# A minibinder for a winged helix-turn-helix regulator

The binder covers a surface made of helices, short strands and a proline-rich loop on a winged helix-turn-helix transcriptional regulator from Pseudomonadota. Arginine and lysine side chains lie beside patches of tyrosine, valine and proline. The 84-residue starting design meets this surface mainly with its first helix and two loops.

Target sequence: MSNVRVGDLSCLDAVYDINVFDVNCPANKLVSRIGDKWTLLIIYSLSQGVKRYSQLQDQVHGISPKMLTQTLRRLERDGIIVRTAHPEVPPRVEYRLSSLGVSLVEPLAALCVWAEDHYEELQQRWTT

Starting design: PSEREITEELKQAAQDISDYIYVYADEDEEKVKTAFGELREMIKKAKETGNEELYEFIRSLLEQLAEYDNEEVSERAKEILAEN

Co-folded model of the target and the binder:
């Protein structure tokens, strides 16, 4: 199975070999783990730089502490983000994208650009 | 440093402790316990020194923690609020 890279038109020729409806497909598994609103927003926030828990909560408007904590733990377990507890007094806990997490930014940015390009059309349908 | 700068540093320290509690809730009971001990000492000192801005800030952090869906966190926050 070839790796598809967002933003490379030659990748489209290989994409049809991917069966996303197969639950064992890597893309299918990835969507089930990171395909939610909170995960995408957290990855985007961390693409801007290292963040503390409260900075993430402030920027990701509307996320509850329960949802933020659960999402951060899942992303850390999956190797997408890194938690660092600085041994200061009091300790400062920060999050950043891992190298794997950084590699996700481009495909996510492509989705964001697509949404921006089609916003007026989408918005008309969403408000009904 | 000015009194205003010192208060802002202490508010940031209290926020860091609150962040630490959320991060380690359900993971490490001793870290949570220690962090609440630090918040308890900070709010007591804010009250003793008449630092109303810091006192109110720490109370707001504890009120949020008291609503968190974790019994150890919520009960420890409520205990400190009741004491102060």
């Amino acid at each position: 199975m070839s790796n598809v890279r967002v933003g490379d038109l030659s990748c489209l020729d290989a994409v049809y070999d991917i069966n996303v409806f197969d639950v064992n497909c890597p893309a299918n598994k990835l969507v089930s783990r990171i395909g939610d609103k909170w995960t995408l927003l957290i990855i985007y926030s961390l693409s801007q730089g290292v963040k503390r828990y409260s900075q993430l909560q402030d920027q990701v408007h509307g996320i509850s502490p329960k949802m933020l904590t659960q999402t951060l733990r899942r992303l850390e377990r999956d190797g997408i983000i890194v938690r660092t507890a600085h041994p200061e007094v009091p300790p400062r806990v920060e999050y950043r994208l891992s190298s794997l997490g950084v590699s996700l930014v481009e495909p996510l940015a492509a989705l964001c650009v697509w949404a921006e390009d089609h916003y007026e059309e989408l918005q008309q349908r969403w408000t009904t | 440093p000015s009194e205003r700068e010192i208060t802002e540093e202490l508010k940031q320290a209290a926020q860091d402790i609150s962040d630490y509690i959320y991060v380690y809730a359900d993971e490490d009971e001793e870290k949570v316990k220690t962090a609440f001990g630090e918040l308890r000492e900070m709010i007591k000192k804010a009250k003793e020194t008449g630092n109303e801005e810091l006192y109110e800030f720490i109370r707001s952090l504890l009120e949020q923690l008291a609503e968190y869906d974790n019994e150890e966190v919520s009960e420890r926050a409520k205990e400190i609020l009741a004491e102060n």

All structures here are computed, and every effect on binding is a model's judgment of the predicted interface, not a measurement. Each step mutates the baseline, meaning the best design so far, and is compared with it. Mutations always refer to binder residues.

## Step 1: D19Q

D19Q is predicted to impair binding. In the baseline, D19 on helix 1 rests against the target's Y53 and S54 and hydrogen-bonds to both the side chain and the backbone of S54. Glutamine is longer and uncharged, so it may suit that geometry poorly. The model cannot place the variant reliably, which leaves its new contacts unknown.

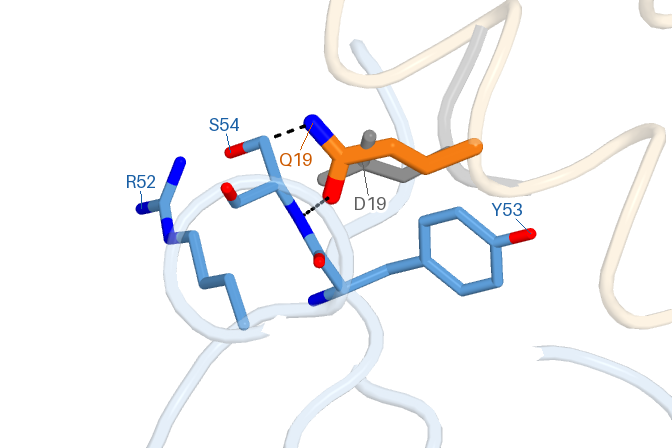
D19Q near the target's R52, Y53 and S54, with the old side chain in gray, the new one in orange and target residues in blue. These views use one predicted model apiece and draw its polar contacts as dashes; the discussion ignores those that don't recur across predictions.

## Step 2: D16F and E27N

Together, D16F and E27N make the design far less likely to bind, by the model. D16 on helix 1 forms a salt bridge with the target's R52, while E27, in the following loop, pairs with R73 and R83. Neither replacement carries a charge to match these arginines. No dependable pose emerges, and the damage cannot be assigned to either mutation alone.

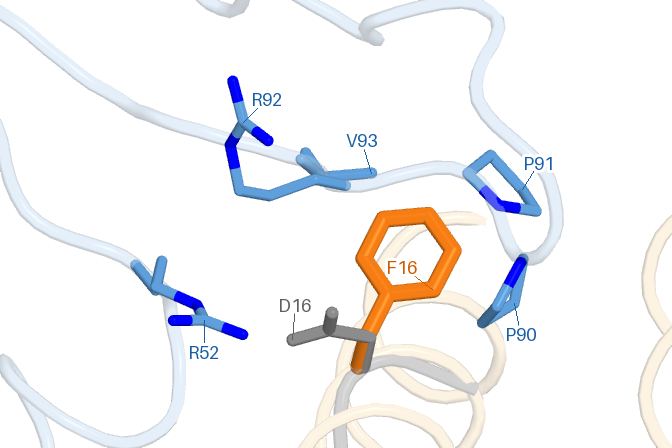
D16F, with the variant laid onto the earlier design's pose, near the target's R52, P90, P91 and R92.

## Step 3: E27D

E27D is predicted to be tolerated, with about the same affinity. The shorter aspartate gives up the salt bridges to the target's R73 and R83 and only grazes R73. Keeping a negative charge near the arginines may matter more than pairing with them directly. The baseline retains E27.

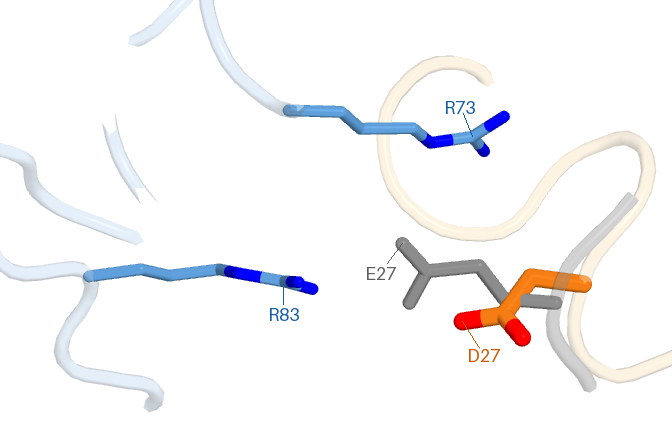
E27D beside the target's R73 and R83.

## Step 4: D19V

With D19V, predicted affinity falls sharply. Valine has no polar group to take over the aspartate's hydrogen bonds to the target's S54, and it removes a negative charge near R52. Either loss could contribute, but the modelled complex is too uncertain to show where the valine sits.

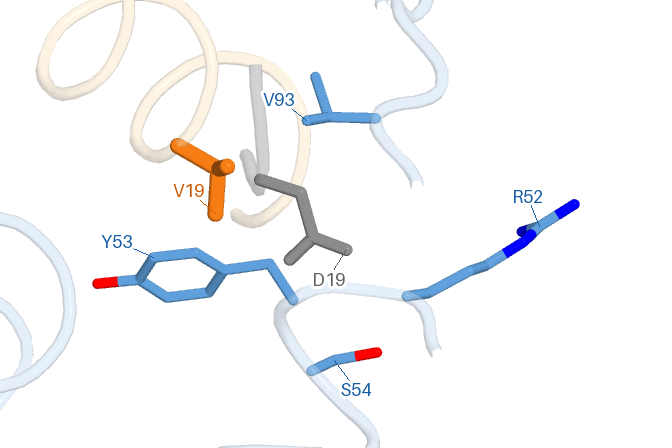
D19V among the target's R52, Y53, S54 and V93.

## Step 5: Q12Y and E27K

The combination of Q12Y and E27K is predicted to be severely damaging. Q12 on helix 1 only brushes the target's R52, whereas E27 forms salt bridges with R73 and R83. A lysine facing these arginines would plausibly be repelled. However, the variant has no trustworthy pose, and the tyrosine may share the blame.

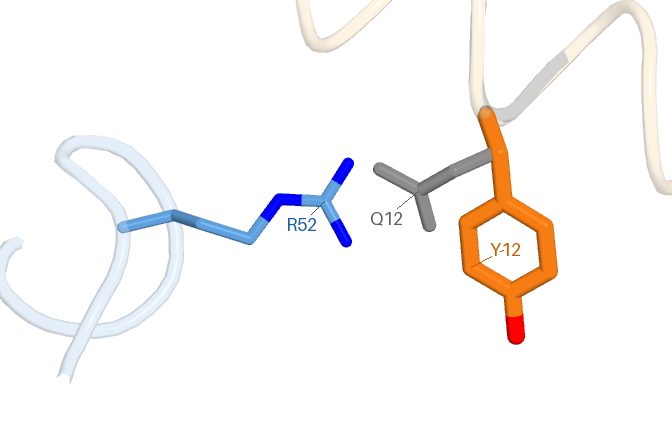
Q12Y, with the variant laid onto the earlier design's pose, near the target's R52.

## Step 6: D16N and E79K

D16N with E79K is predicted to improve binding. N16 loses the salt bridge to the target's R52 and makes only glancing contact with R52, P91 and R92. Position 79, on helix 4, has no lasting contact with the target as either residue. The contacts do not explain the gain, and neither mutation can be credited alone. Both enter the baseline.

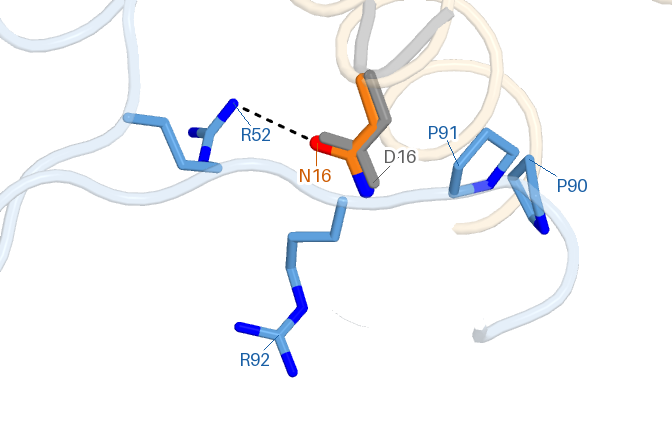
D16N near the target's R52, P90, P91 and R92.

## Step 7: E3P

Predicted affinity is essentially unchanged by E3P. This position at the start of helix 1 makes no persistent target contact before or after. Proline is often accommodated in the first turn of a helix, which may be why it costs nothing apparent. The baseline keeps E3.

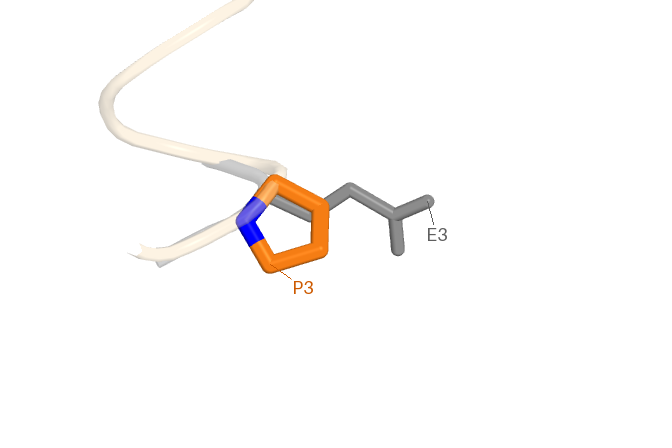
E3P, with no target residue close enough to be drawn.

## Step 8: Y24W

Y24W is predicted to weaken binding greatly. Y24, at the end of helix 1, lies only lightly against the target's R73, R83, A85 and V93. Light contact need not mean spare room, and the larger indole ring may crowd these neighbors. This remains a guess, since the model finds no convincing placement for the variant.

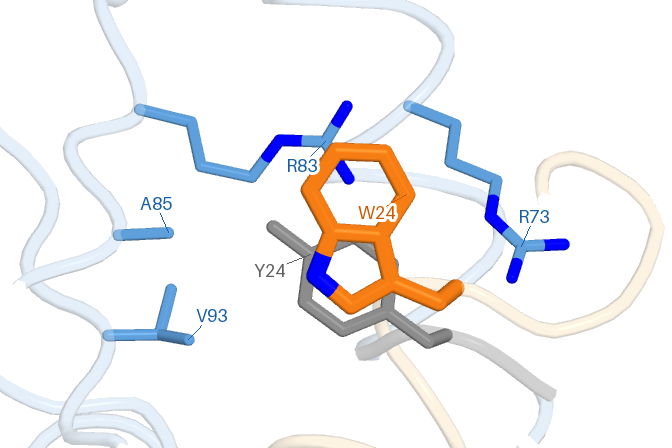
Y24W beside the target's R73, R83, A85 and V93.

## Step 9: E27Q

After E27Q, the design is less likely to bind, by the model. Glutamine lies against the target's R73 but cannot keep the salt bridges to R73 and R83. Elsewhere, the binder's Q12 gains a hydrogen bond to R52, and its V23 loses contact with Y53. Glutamine keeps the length and aspartate keeps the charge, so the contrast with step 3 suggests that charge is the more useful property here.

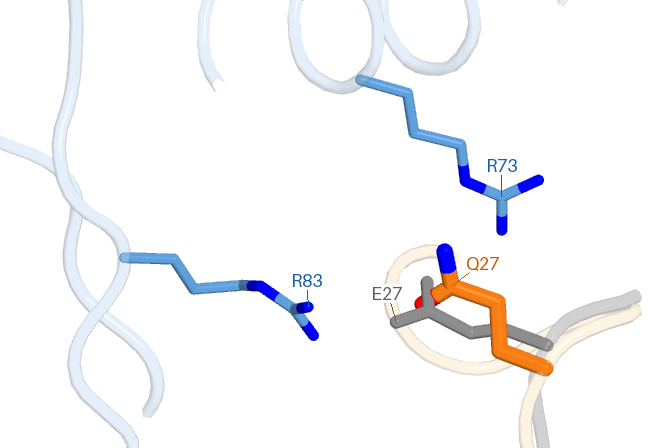
E27Q beside the target's R73 and R83.

## Step 10: N16Q

N16Q is predicted to be neutral for binding. Where asparagine only skims the target, the longer glutamine hydrogen-bonds to the backbone of P90 and leans on R92. These contacts bring no clear benefit, perhaps because fixing a flexible side chain in place offsets them. N16 stays.

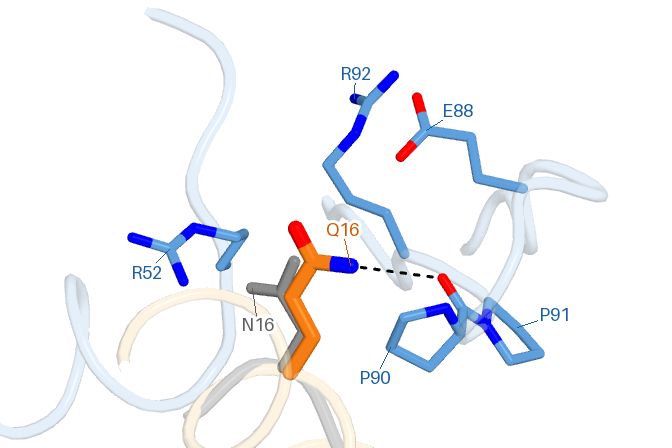
N16Q near the target's R52, P90, P91 and R92.

## Step 11: E38Y

E38Y is predicted to strengthen binding. The glutamate on helix 2 has no sustained target contact, but tyrosine reaches V89, P90 and P91 in the target's loop. Aromatic rings stack well against proline, so covering this nonpolar patch is a likely source of the gain. The binder's N16 also settles against R92 and its Y24 against R83, while its A13 loses contact with P90. Y38 joins the baseline.

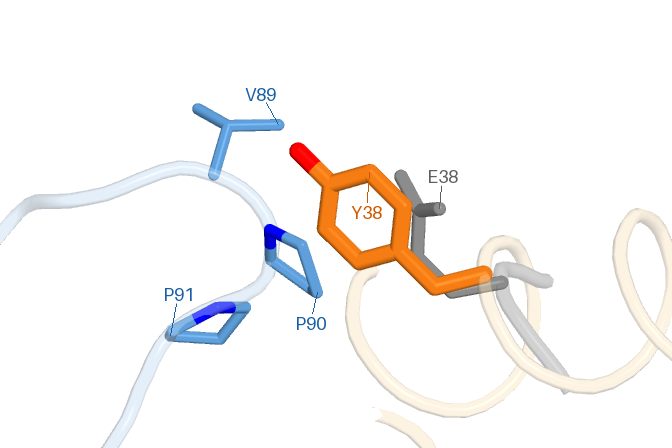
E38Y beside the target's V89, P90 and P91.

## Step 12: D19N

Predicted affinity falls steeply with D19N. Asparagine preserves the packing against the target's Y53 and S54 and the hydrogen bonds to S54, and the binder's A13 regains contact with P90. What disappears is a salt bridge that D19 makes with R52 in this baseline. Since the shape is nearly unchanged, the result points to the negative charge, which the glutamine and valine variants also lack.

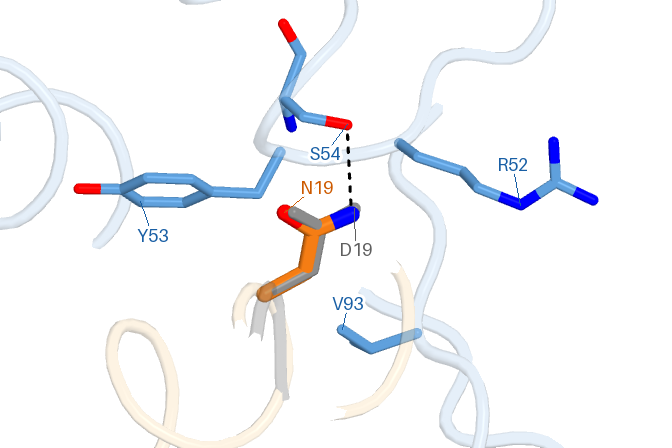
D19N among the target's R52, Y53, S54 and V93.

## Step 13: I17V

I17V is predicted to be advantageous. Both side chains sit on helix 1 against the target's P90, but with valine the binder's M42, on helix 2, also reaches that proline. Removing a little bulk may let the two helices fit more closely around the loop. V17 is carried forward.

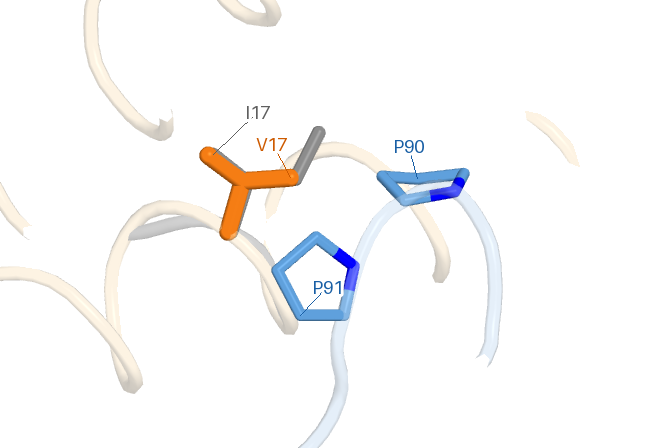
I17V beside the target's P90 and P91.

## Step 14: Q15T

Q15T leaves predicted affinity about level. Q15 on helix 1 rests on the target's S54, which the shorter threonine scarcely reaches. The binder's Q12 picks up a hydrogen bond to R52, and its M42 slips off P90. These changes may offset each other, or each may be minor. The baseline keeps Q15.

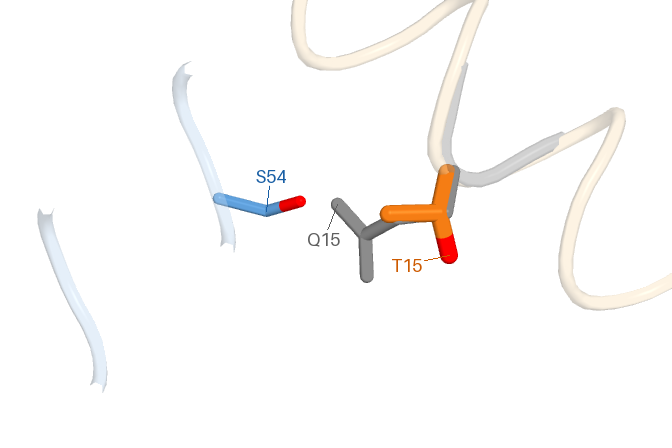
Q15T beside the target's S54.

## Step 15: D19N and Y68W

Pairing D19N with Y68W is predicted to impair binding. N19 again keeps the packing and hydrogen bonds at the target's Y53 and S54. In a binder loop, Y68 lies across the target's P65 and K66, while tryptophan retains only P65.

D19 has no salt bridge to R52 in this baseline, although its charge could still attract nearby arginines. The loss is smaller than in step 12, but the baseline differs, so this does not show that W68 helps.

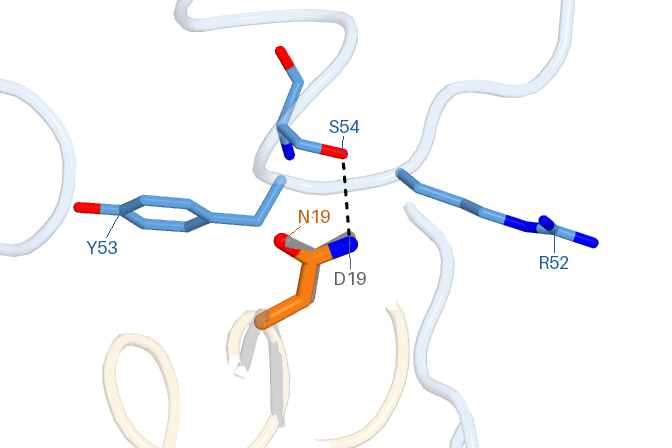
D19N near the target's R52, Y53 and S54.

## Step 16: D69Y

D69Y is predicted to be tolerated, without a clear gain. The loop residue D69 both touches the target's K66 and forms a salt bridge with it, whereas tyrosine keeps only the packing. The salt bridge may contribute little, or the ring may compensate by lying along the lysine. D69 is retained.

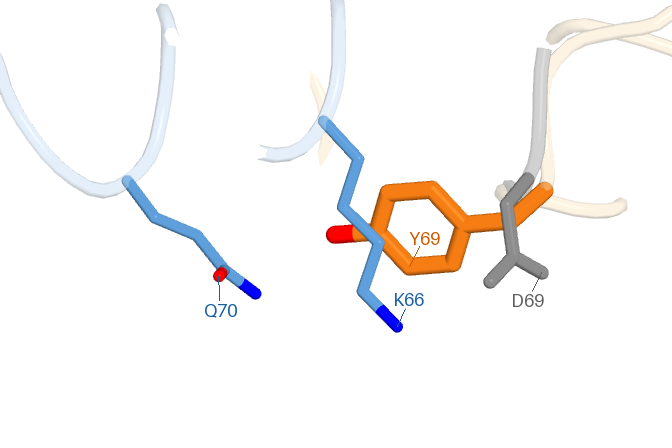
D69Y near the target's K66 and Q70.

## Step 17: V23W

V23W is predicted to be highly damaging. V23, late in helix 1, nestles among the target's Y53, R83, V93 and Y95. Tryptophan keeps R83, Y95 and the backbone hydrogen bond to R73, but trades Y53 and V93 for packing against T69, L72 and R73.

Elsewhere, the binder's Q12 hydrogen-bonds to R52, the backbone of its Y22 bonds to T69, and its E27 leans on R73. However, D19 loses both its packing and its hydrogen bonds with S54. The large ring appears to shift helix 1 away from that anchor.

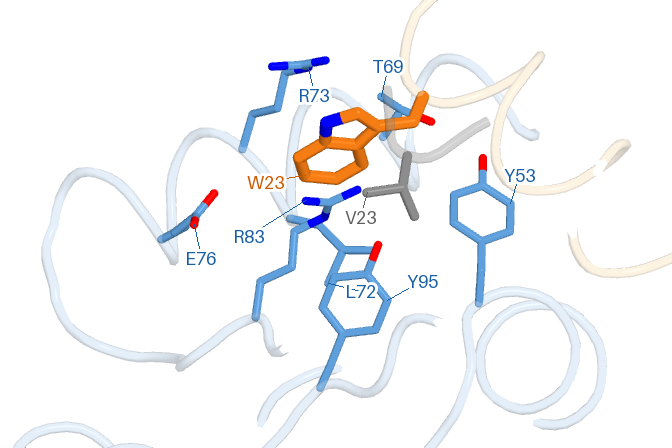
V23W among the target's Y53, T69, L72, R73, R83 and Y95.

## The best design

The best design is the baseline from step 13, carrying D16N, I17V, E38Y and E79K. It is predicted to bind far better than the starting design, and its interface is modelled with confidence.

Final sequence: PSEREITEELKQAAQNVSDYIYVYADEDEEKVKTAFGYLREMIKKAKETGNEELYEFIRSLLEQLAEYDNEEVSERAKKILAEN

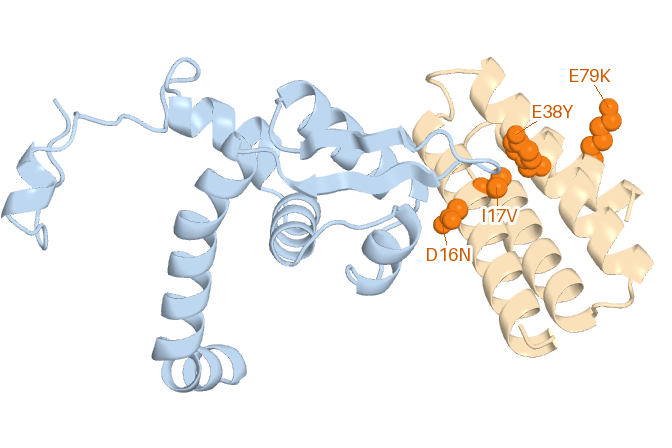
The whole final complex, with the target in pale blue, the binder in pale orange and side chains that differ from the start as orange spheres.

## What this target wants from a binder

The predictions favor aspartate at binder position 19, hydrogen-bonded to the target's S54 and close to R52, and an acidic residue at position 27, facing R73 and R83. Between them, they favor a compact valine at 23, against the target's Y53, R83, V93 and Y95, and tyrosine over tryptophan at 24.

At the target's V89, P90 and P91, the model prefers nonpolar cover, with an aromatic ring at binder position 38 and valine at 17, flanked by A13 and M42. The binder's Y20, Y22 and Y68 add aromatic packing against the target's P91, V93, Y53 and P65, although none is tested alone. Binder positions 15, 16 and 69 appear more forgiving, and not every salt bridge seems necessary.

The changes to avoid, by these predictions, are removing the negative charge at 19 or 27 and placing tryptophan at 23 or 24. New contacts are unlikely to pay off if they pull D19 away from the target's S54.